A phenylalanine in a glycine-rich loop marked the site on the target, holo-[acyl-carrier-protein] synthase from Deltaproteobacteria bacterium ADurb.BinA179. Nearby helices supplied charged and hydrophobic side chains. The binder was a 112-residue nanobody. All structures and binding outcomes described here were computed, and none was measured.

Target sequence: MIIGVGIDIVDAGRISALLNKHGERFQQRVFTREEILYCRRMRDPSLHFSARFAAKEAAAKALGTGFSKGIRFIDIEVSHTGGTPKILFHNRARRIADDLGVSTAHVSISHEHLMAVAIVILEKIP

Starting nanobody, numbered sequentially rather than by an antibody scheme: EVQLVESGGGLVQAGGSLRLSCVASGITDPNGYYAWYRQPPGNERDWVATIKGSITKYADSVKGRFTVSRDNAKNTLYLQMNSLEPEDTATYYCWDITLNIWGQGTLVTVSS

A model of the two together, with the target as the first chain:
Amino acid sequence: MIIGVGIDIVDAGRISALLNKHGERFQQRVFTREEILYCRRMRDPSLHFSARFAAKEAAAKALGTGFSKGIRFIDIEVSHTGGTPKILFHNRARRIADDLGVSTAHVSISHEHLMAVAIVILEKIP
Amino acid sequence: EVQLVESGGGLVQAGGSLRLSCVASGITDPNGYYAWYRQPPGNERDWVATIKGSITKYADSVKGRFTVSRDNAKNTLYLQMNSLEPEDTATYYCWDITLNIWGQGTLVTVSS
């Protein structure tokens, strides 16, 4: 059963500006260590940071909270283990997902030109 | 480097109003998430309100009494608090959620 859907579009220039102005501090406050390591390996790291940012926003929308109720960006992780992106919820975000009965979180990410888009679908499997 | 400074707190009688301000120094994200939290004496921080663009959300305990707004030109987040109750007594904090930066807080005391 689908219990939440979120979509978000992010201007990569916006994220690039935050990366340039705040550097490593912005990365460490918003992204997990694994996300930073993954993005830094890519040819255009700022585009991949933007994609993760969009995915985190999409996931927060799918939870129905946005970044209310103490959810931080770092509490929603985009994992690439196994080559396919996956959503991991941590801390307060994990507690909210568990309370909703989330069994599976699907994510699809696309980026083109200066934009990144992500969709997140939350399922409850009876 | 971004710093957030809250102001506008003080002592007010029940039923009164206050307007809190949170001024950001430095470059913020105009499309980011911003919030007000409060910490009652001896308790943990509780969510009050969140704003992103024109979209606002409120805790049930403050709906209809509090209004959050943002002036991007002034880099300032506001919390208008009406019909104040003693239970609203707390230190109020602003939060730039995108950058995960908190202000130092402003004390609001509501006397009966």

The first design was D29S+W95Y. Binder Asp29 in CDR1 had formed a salt bridge with target Arg14 and touched Leu18, while Trp95 in CDR3 had rested against target Gly70 and Arg72. Predicted affinity fell sharply, and the complex could not be modelled reliably. Either the lost charge or the smaller ring may have been responsible.

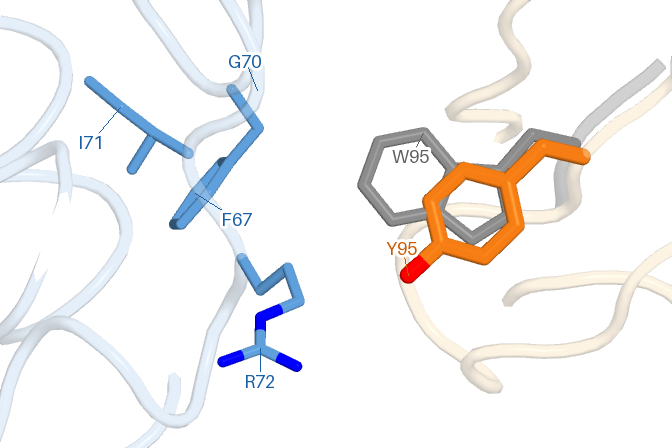
W95Y near target Phe67, Gly70 and Arg72, with the old side chain gray, the new one orange and target residues blue. In every panel, a dashed line is a polar contact in that particular model; a bond that most other predictions lack is treated as absent in the text.

D29S+I101F removed the same salt bridge and enlarged CDR3 Ile101, which had touched target Arg29. Predicted binding was weaker than for the starting nanobody, with no dependable placement. Suspicion fell on the shared D29S swap, although neither design isolated it.

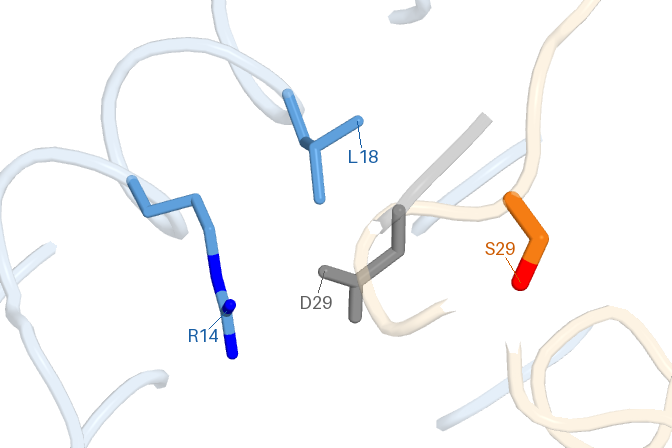
D29S beside target Arg14 and Leu18.

N31D+Y33W+I97E+L99M altered two loops. In CDR1, Asn31 had contacted target Arg14, and Tyr33 target Glu57 and Phe67. In CDR3, Ile97 had met target Phe67 and Phe73, and Leu99 target His22, Phe26 and Arg29. A large decrease in predicted affinity followed, leaving the geometry uncertain. Placing a carboxylate against two phenylalanines at position 97 was one plausible cost.

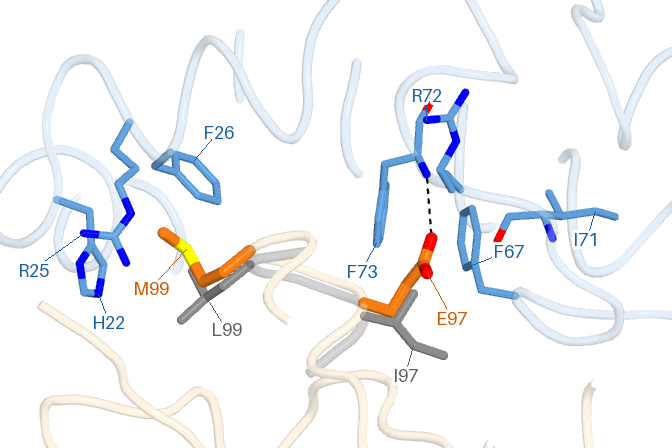
L99M and I97E with target His22, Phe26, Phe67 and Phe73.

I27H+N100D replaced CDR1 Ile27, which had contacted target Lys21 and His22, and CDR3 Asn100, which had lain against target Arg29. Predicted affinity rose, and both swaps were carried forward. His27 touched the same two residues, while Asp100 added a salt bridge with Arg29 and a backbone hydrogen bond to target Arg25. An acid probably suited this basic helix, even though binder Glu1 lost its salt bridge with Arg25.

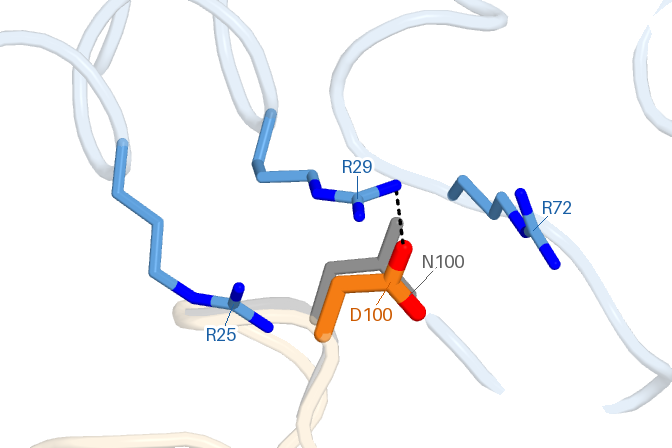
N100D among target Arg25, Arg29 and Arg72.

Y33K+I101L was built on that design, in which binder Tyr33 touched target Glu57, Phe67 and Phe73, and Ile101 touched target Arg25. Predicted binding became weaker. Leu101 kept its neighbour, and Lys33 paired with Glu57 but left both phenylalanines. Binder Thr50 and Lys57 also lost hydrogen bonds to the target loop, so the new charge pair may have come at the expense of the fit there.

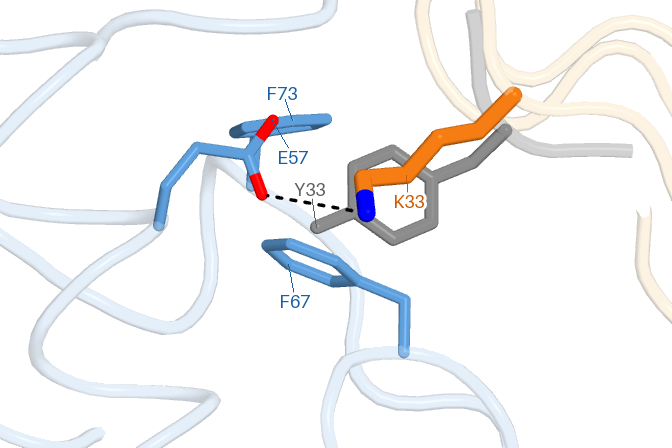
Y33K with target Glu57, Phe67 and Phe73.

Y33W+T98D enlarged the same tyrosine and put an acid in place of CDR3 Thr98, which had sat against target Phe26 and Phe53. Predicted affinity decreased greatly, and no trustworthy arrangement emerged. Burying a charge beside aromatic rings was probably costly, though the tryptophan could have contributed.

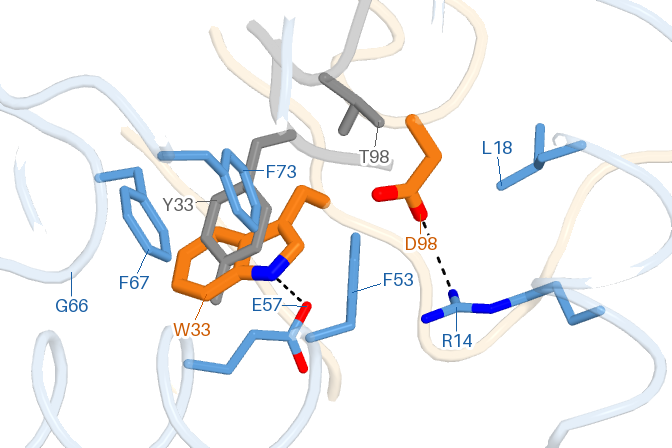
Y33W and T98D with target Phe53, Glu57, Phe67 and Phe73.

D29S+Y33R+L99Y+D100E again changed the binder residues facing target Arg14 and Glu57. It also replaced Leu99, which had contacted target His22 and Arg25, and Asp100, the partner of target Arg29. Predicted binding was much weaker. Without a reliable structure, the loss could not be traced to any one swap.

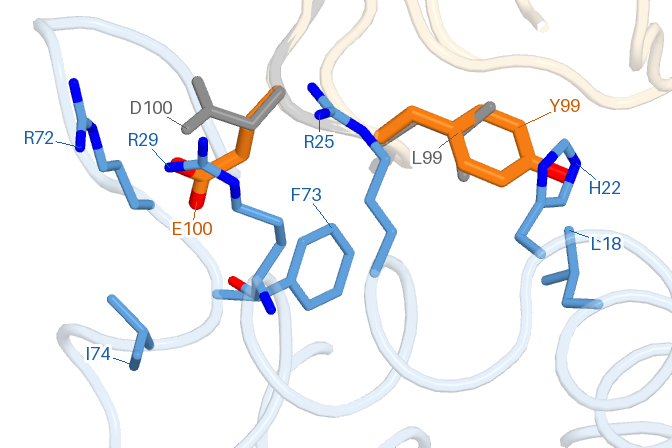
D100E and L99Y laid onto the earlier design's pose, near target Leu18, His22, Arg25 and Arg29.

In Y33K+T50S, lysine replaced the ring beside target Glu57, Phe67 and Phe73, and serine replaced CDR2 Thr50, which had hydrogen-bonded to target Ser68. Predicted affinity fell steeply, and the binding mode was unresolved. Serine keeps the hydroxyl but lacks a methyl group, so poorer packing may have added to any cost of the lysine.

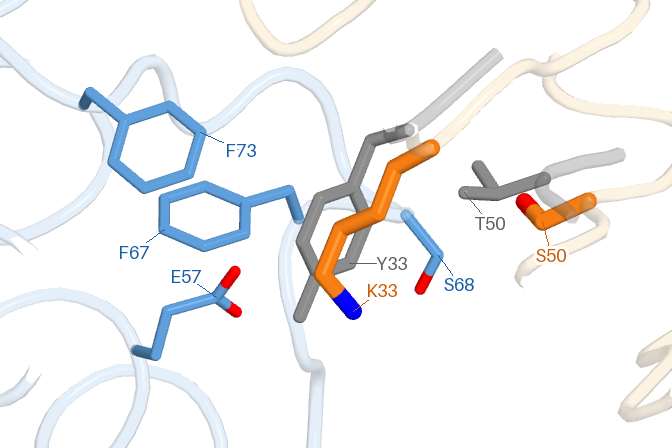
Y33K and T50S with target Glu57, Phe67, Ser68 and Phe73.

H27D+I101F exchanged binder His27, next to target Lys21 and His22, and Ile101, next to target Arg25. Predicted binding was stronger, making this the best design so far. Asp27 touched Lys21 without a salt bridge and made a backbone hydrogen bond to His22, while Phe101 lay against Arg25. Elsewhere, binder Lys52 gained a salt bridge with target Glu57. A ring may have covered the arginine better, but I101F had also appeared in a losing design and could not take sole credit.

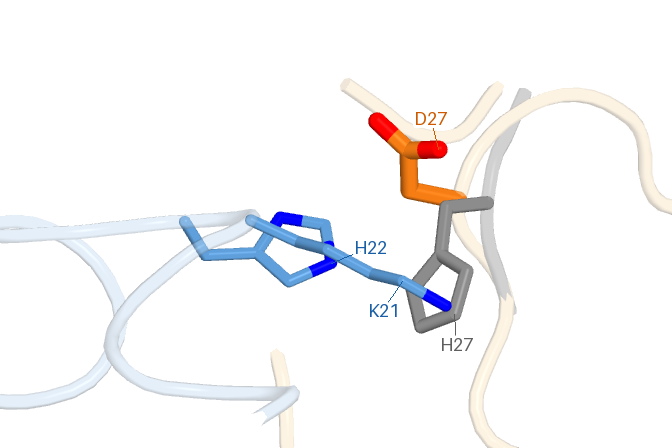
H27D beside target Lys21 and His22.

Y33R+F101E put charges in place of two binder rings, Tyr33 at target Glu57, Phe67 and Phe73, and Phe101 at target Arg25. The result was far weaker predicted binding. Arg33 nevertheless paired with Glu57, and Glu101 with target Arg25 and Arg29, while binder Trp47 and Lys57 lost contacts with the target loop. The salt bridges may not have repaid the lost packing and the cost of stripping water from the charges.

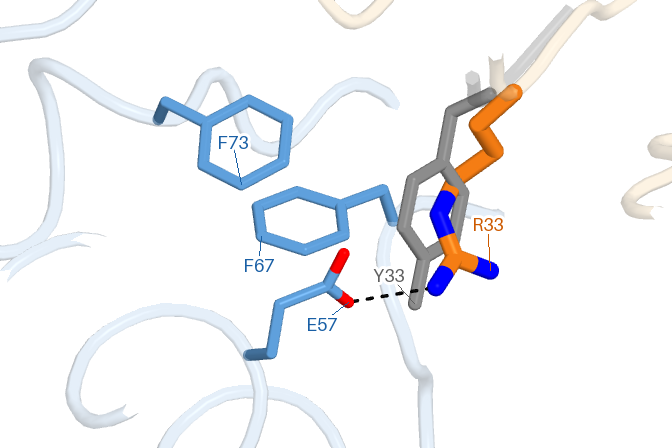
Y33R with target Glu57, Phe67 and Phe73.

K52Y+F101D removed the same ring from target Arg25 and replaced CDR2 Lys52, which had paired with target Glu57 while lying near the like-charged Arg14. Predicted affinity decreased markedly. Tyr52 found no consistent partner, whereas Asp101 bridged to target Arg25 and Arg29. Losing the lysine's charge pair or the phenylalanine's surface probably outweighed those additions.

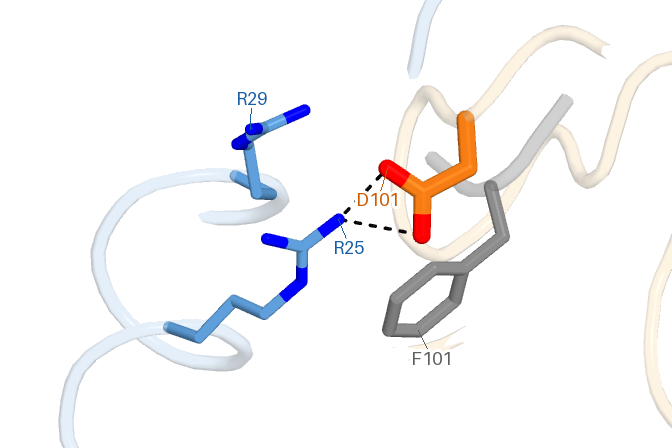
F101D beside target Arg25 and Arg29.

T50Y changed only binder Thr50, which by then simply rested against target Ser68. Predicted affinity increased, and the swap was kept. Tyr50 spread across target Gly66, Phe67 and Ser68 and hydrogen-bonded to the Phe67 backbone, although binder Lys52 lost its salt bridge. Glycine leaves a loop's backbone accessible, which likely suited a broad ring better than a small side chain.

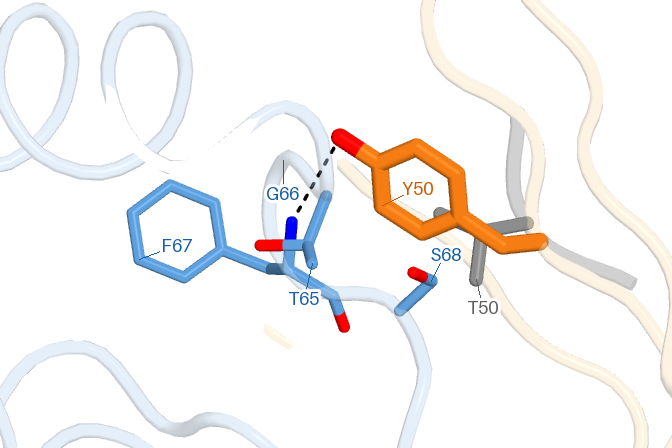
T50Y with target Thr65, Gly66, Phe67 and Ser68.

T98Y+F101E replaced binder Thr98, then against target Phe53 and Phe73, and Phe101, still against target Arg25. Predicted binding was far weaker, and the nanobody could not be placed with confidence. Tyrosine may have been too large for the threonine's niche, and the acid at 101 had already accompanied a large loss.

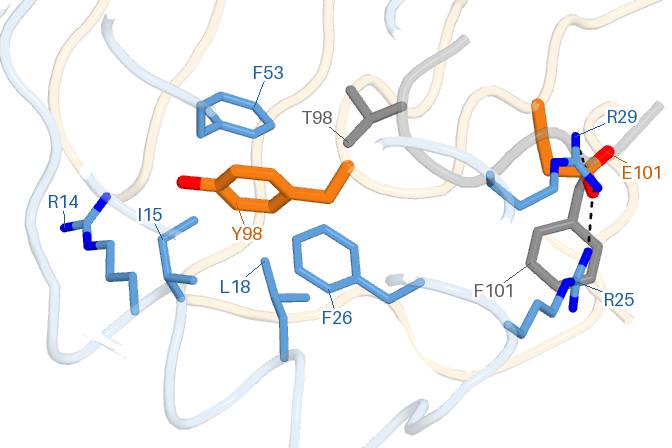
T98Y and F101E with target Arg25, Phe26, Arg29 and Phe53.

D27H+N31Q+Y33G+K57H spanned CDR1 and CDR2. Binder Asp27 had contacted target Lys21 and His22, Asn31 target Arg14, and Tyr33 target Glu57, Phe67 and Phe73. Binder Lys57 had reached target Gly64, Thr65 and Ser68. Predicted affinity rose, and this became the best design so far.

His27 preserved the contacts of Asp27, Gln31 still touched Arg14, and His57 lay against Thr65 and hydrogen-bonded to its backbone. Gly33 made no lasting contact, and Tyr50 lost its hydrogen bond. Binder Lys52, however, now formed a salt bridge with target Asp8 and touched Glu57. Removing the ring at 33 may have made room for that lysine, as the larger replacements would not have, but the four swaps were not separated.

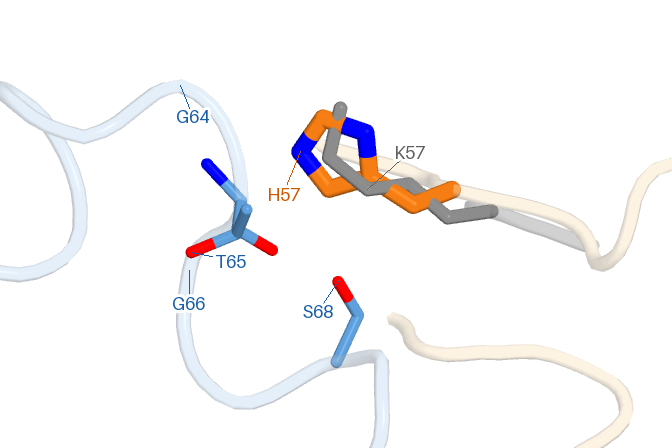
K57H with target Gly64, Thr65, Gly66 and Ser68.

L99F enlarged binder Leu99, which had nestled against target Leu18 and His22 and made a backbone hydrogen bond to Arg25. Predicted affinity fell a long way. Phe99 kept the packing and also reached target Phe26, but both it and binder Asp100 lost their backbone hydrogen bonds to Arg25. The ring probably displaced the CDR3 backbone from the helix.

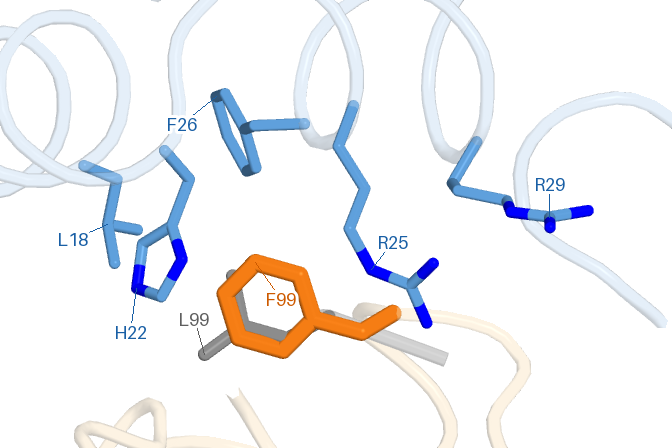
L99F among target Leu18, His22, Arg25 and Phe26.

T98N replaced binder Thr98 where it met target Phe26 and Phe53. This swap alone made predicted binding much weaker and left no reliable model of the complex. The niche seemed to suit a compact, branched side chain with a methyl group, consistent with the losses in designs carrying aspartate or tyrosine there.

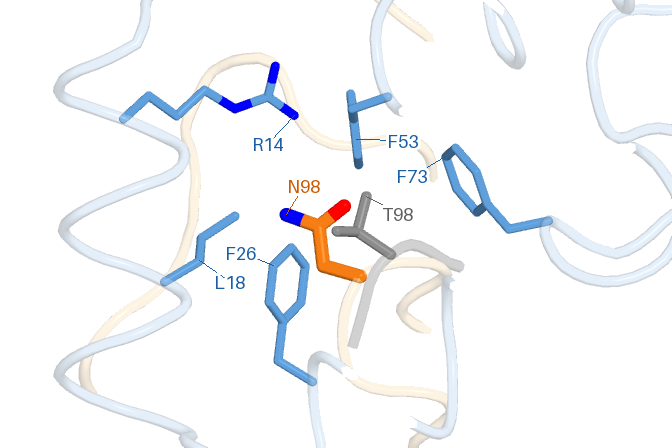
T98N laid onto the earlier design's pose, near target Phe26, Phe53 and Phe73.

The best design overall was therefore the one produced by D27H+N31Q+Y33G+K57H. Relative to the start it carried I27H+N31Q+Y33G+T50Y+K57H+N100D+I101F, its predicted binding was far stronger, and its interface was modelled with confidence.

Final sequence: EVQLVESGGGLVQAGGSLRLSCVASGHTDPQGGYAWYRQPPGNERDWVAYIKGSITHYADSVKGRFTVSRDNAKNTLYLQMNSLEPEDTATYYCWDITLDFWGQGTLVTVSS

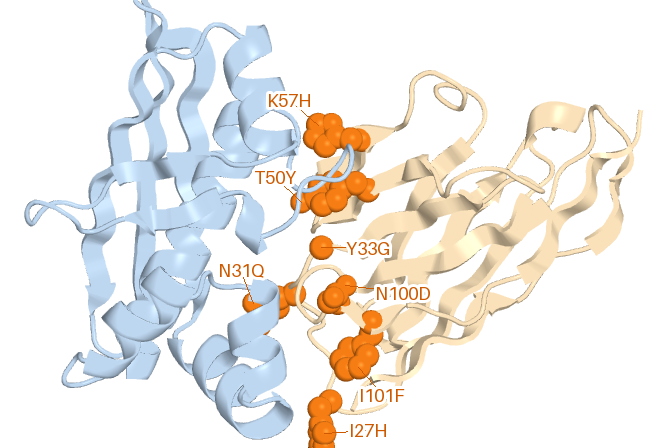
The final complex, with the target pale blue, the binder pale orange and the side chains that differ from the start as orange spheres.

Against this target, the predictions favored a closely fitted CDR3, with Ile97 on target Phe67 and Phe73, compact Thr98 on Phe26 and Phe53, and aliphatic Leu99 on Leu18 and His22. They also favored tyrosine at binder position 50, lying across the glycine-rich loop. Single swaps supported the choices at 50, 98 and 99, while the rest depended on combined changes. Those pointed to aspartates at binder positions 29 and 100 for target Arg14 and Arg29, phenylalanine at 101 for target Arg25, and lysine at 52 near target Asp8 and Glu57. Binder position 27 accepted histidine or aspartate, 57 accepted histidine, and 33 could do without a side chain.

The predictions disfavored an amide at binder position 98 and a ring at 99. Less directly, they argued against losing Asp29, acids at 97, 98 or 101, extra bulk at 98, and tryptophan, lysine or arginine at 33. Added salt bridges did not raise predicted affinity in the designs that traded the rings at 33 or 101 for charged side chains.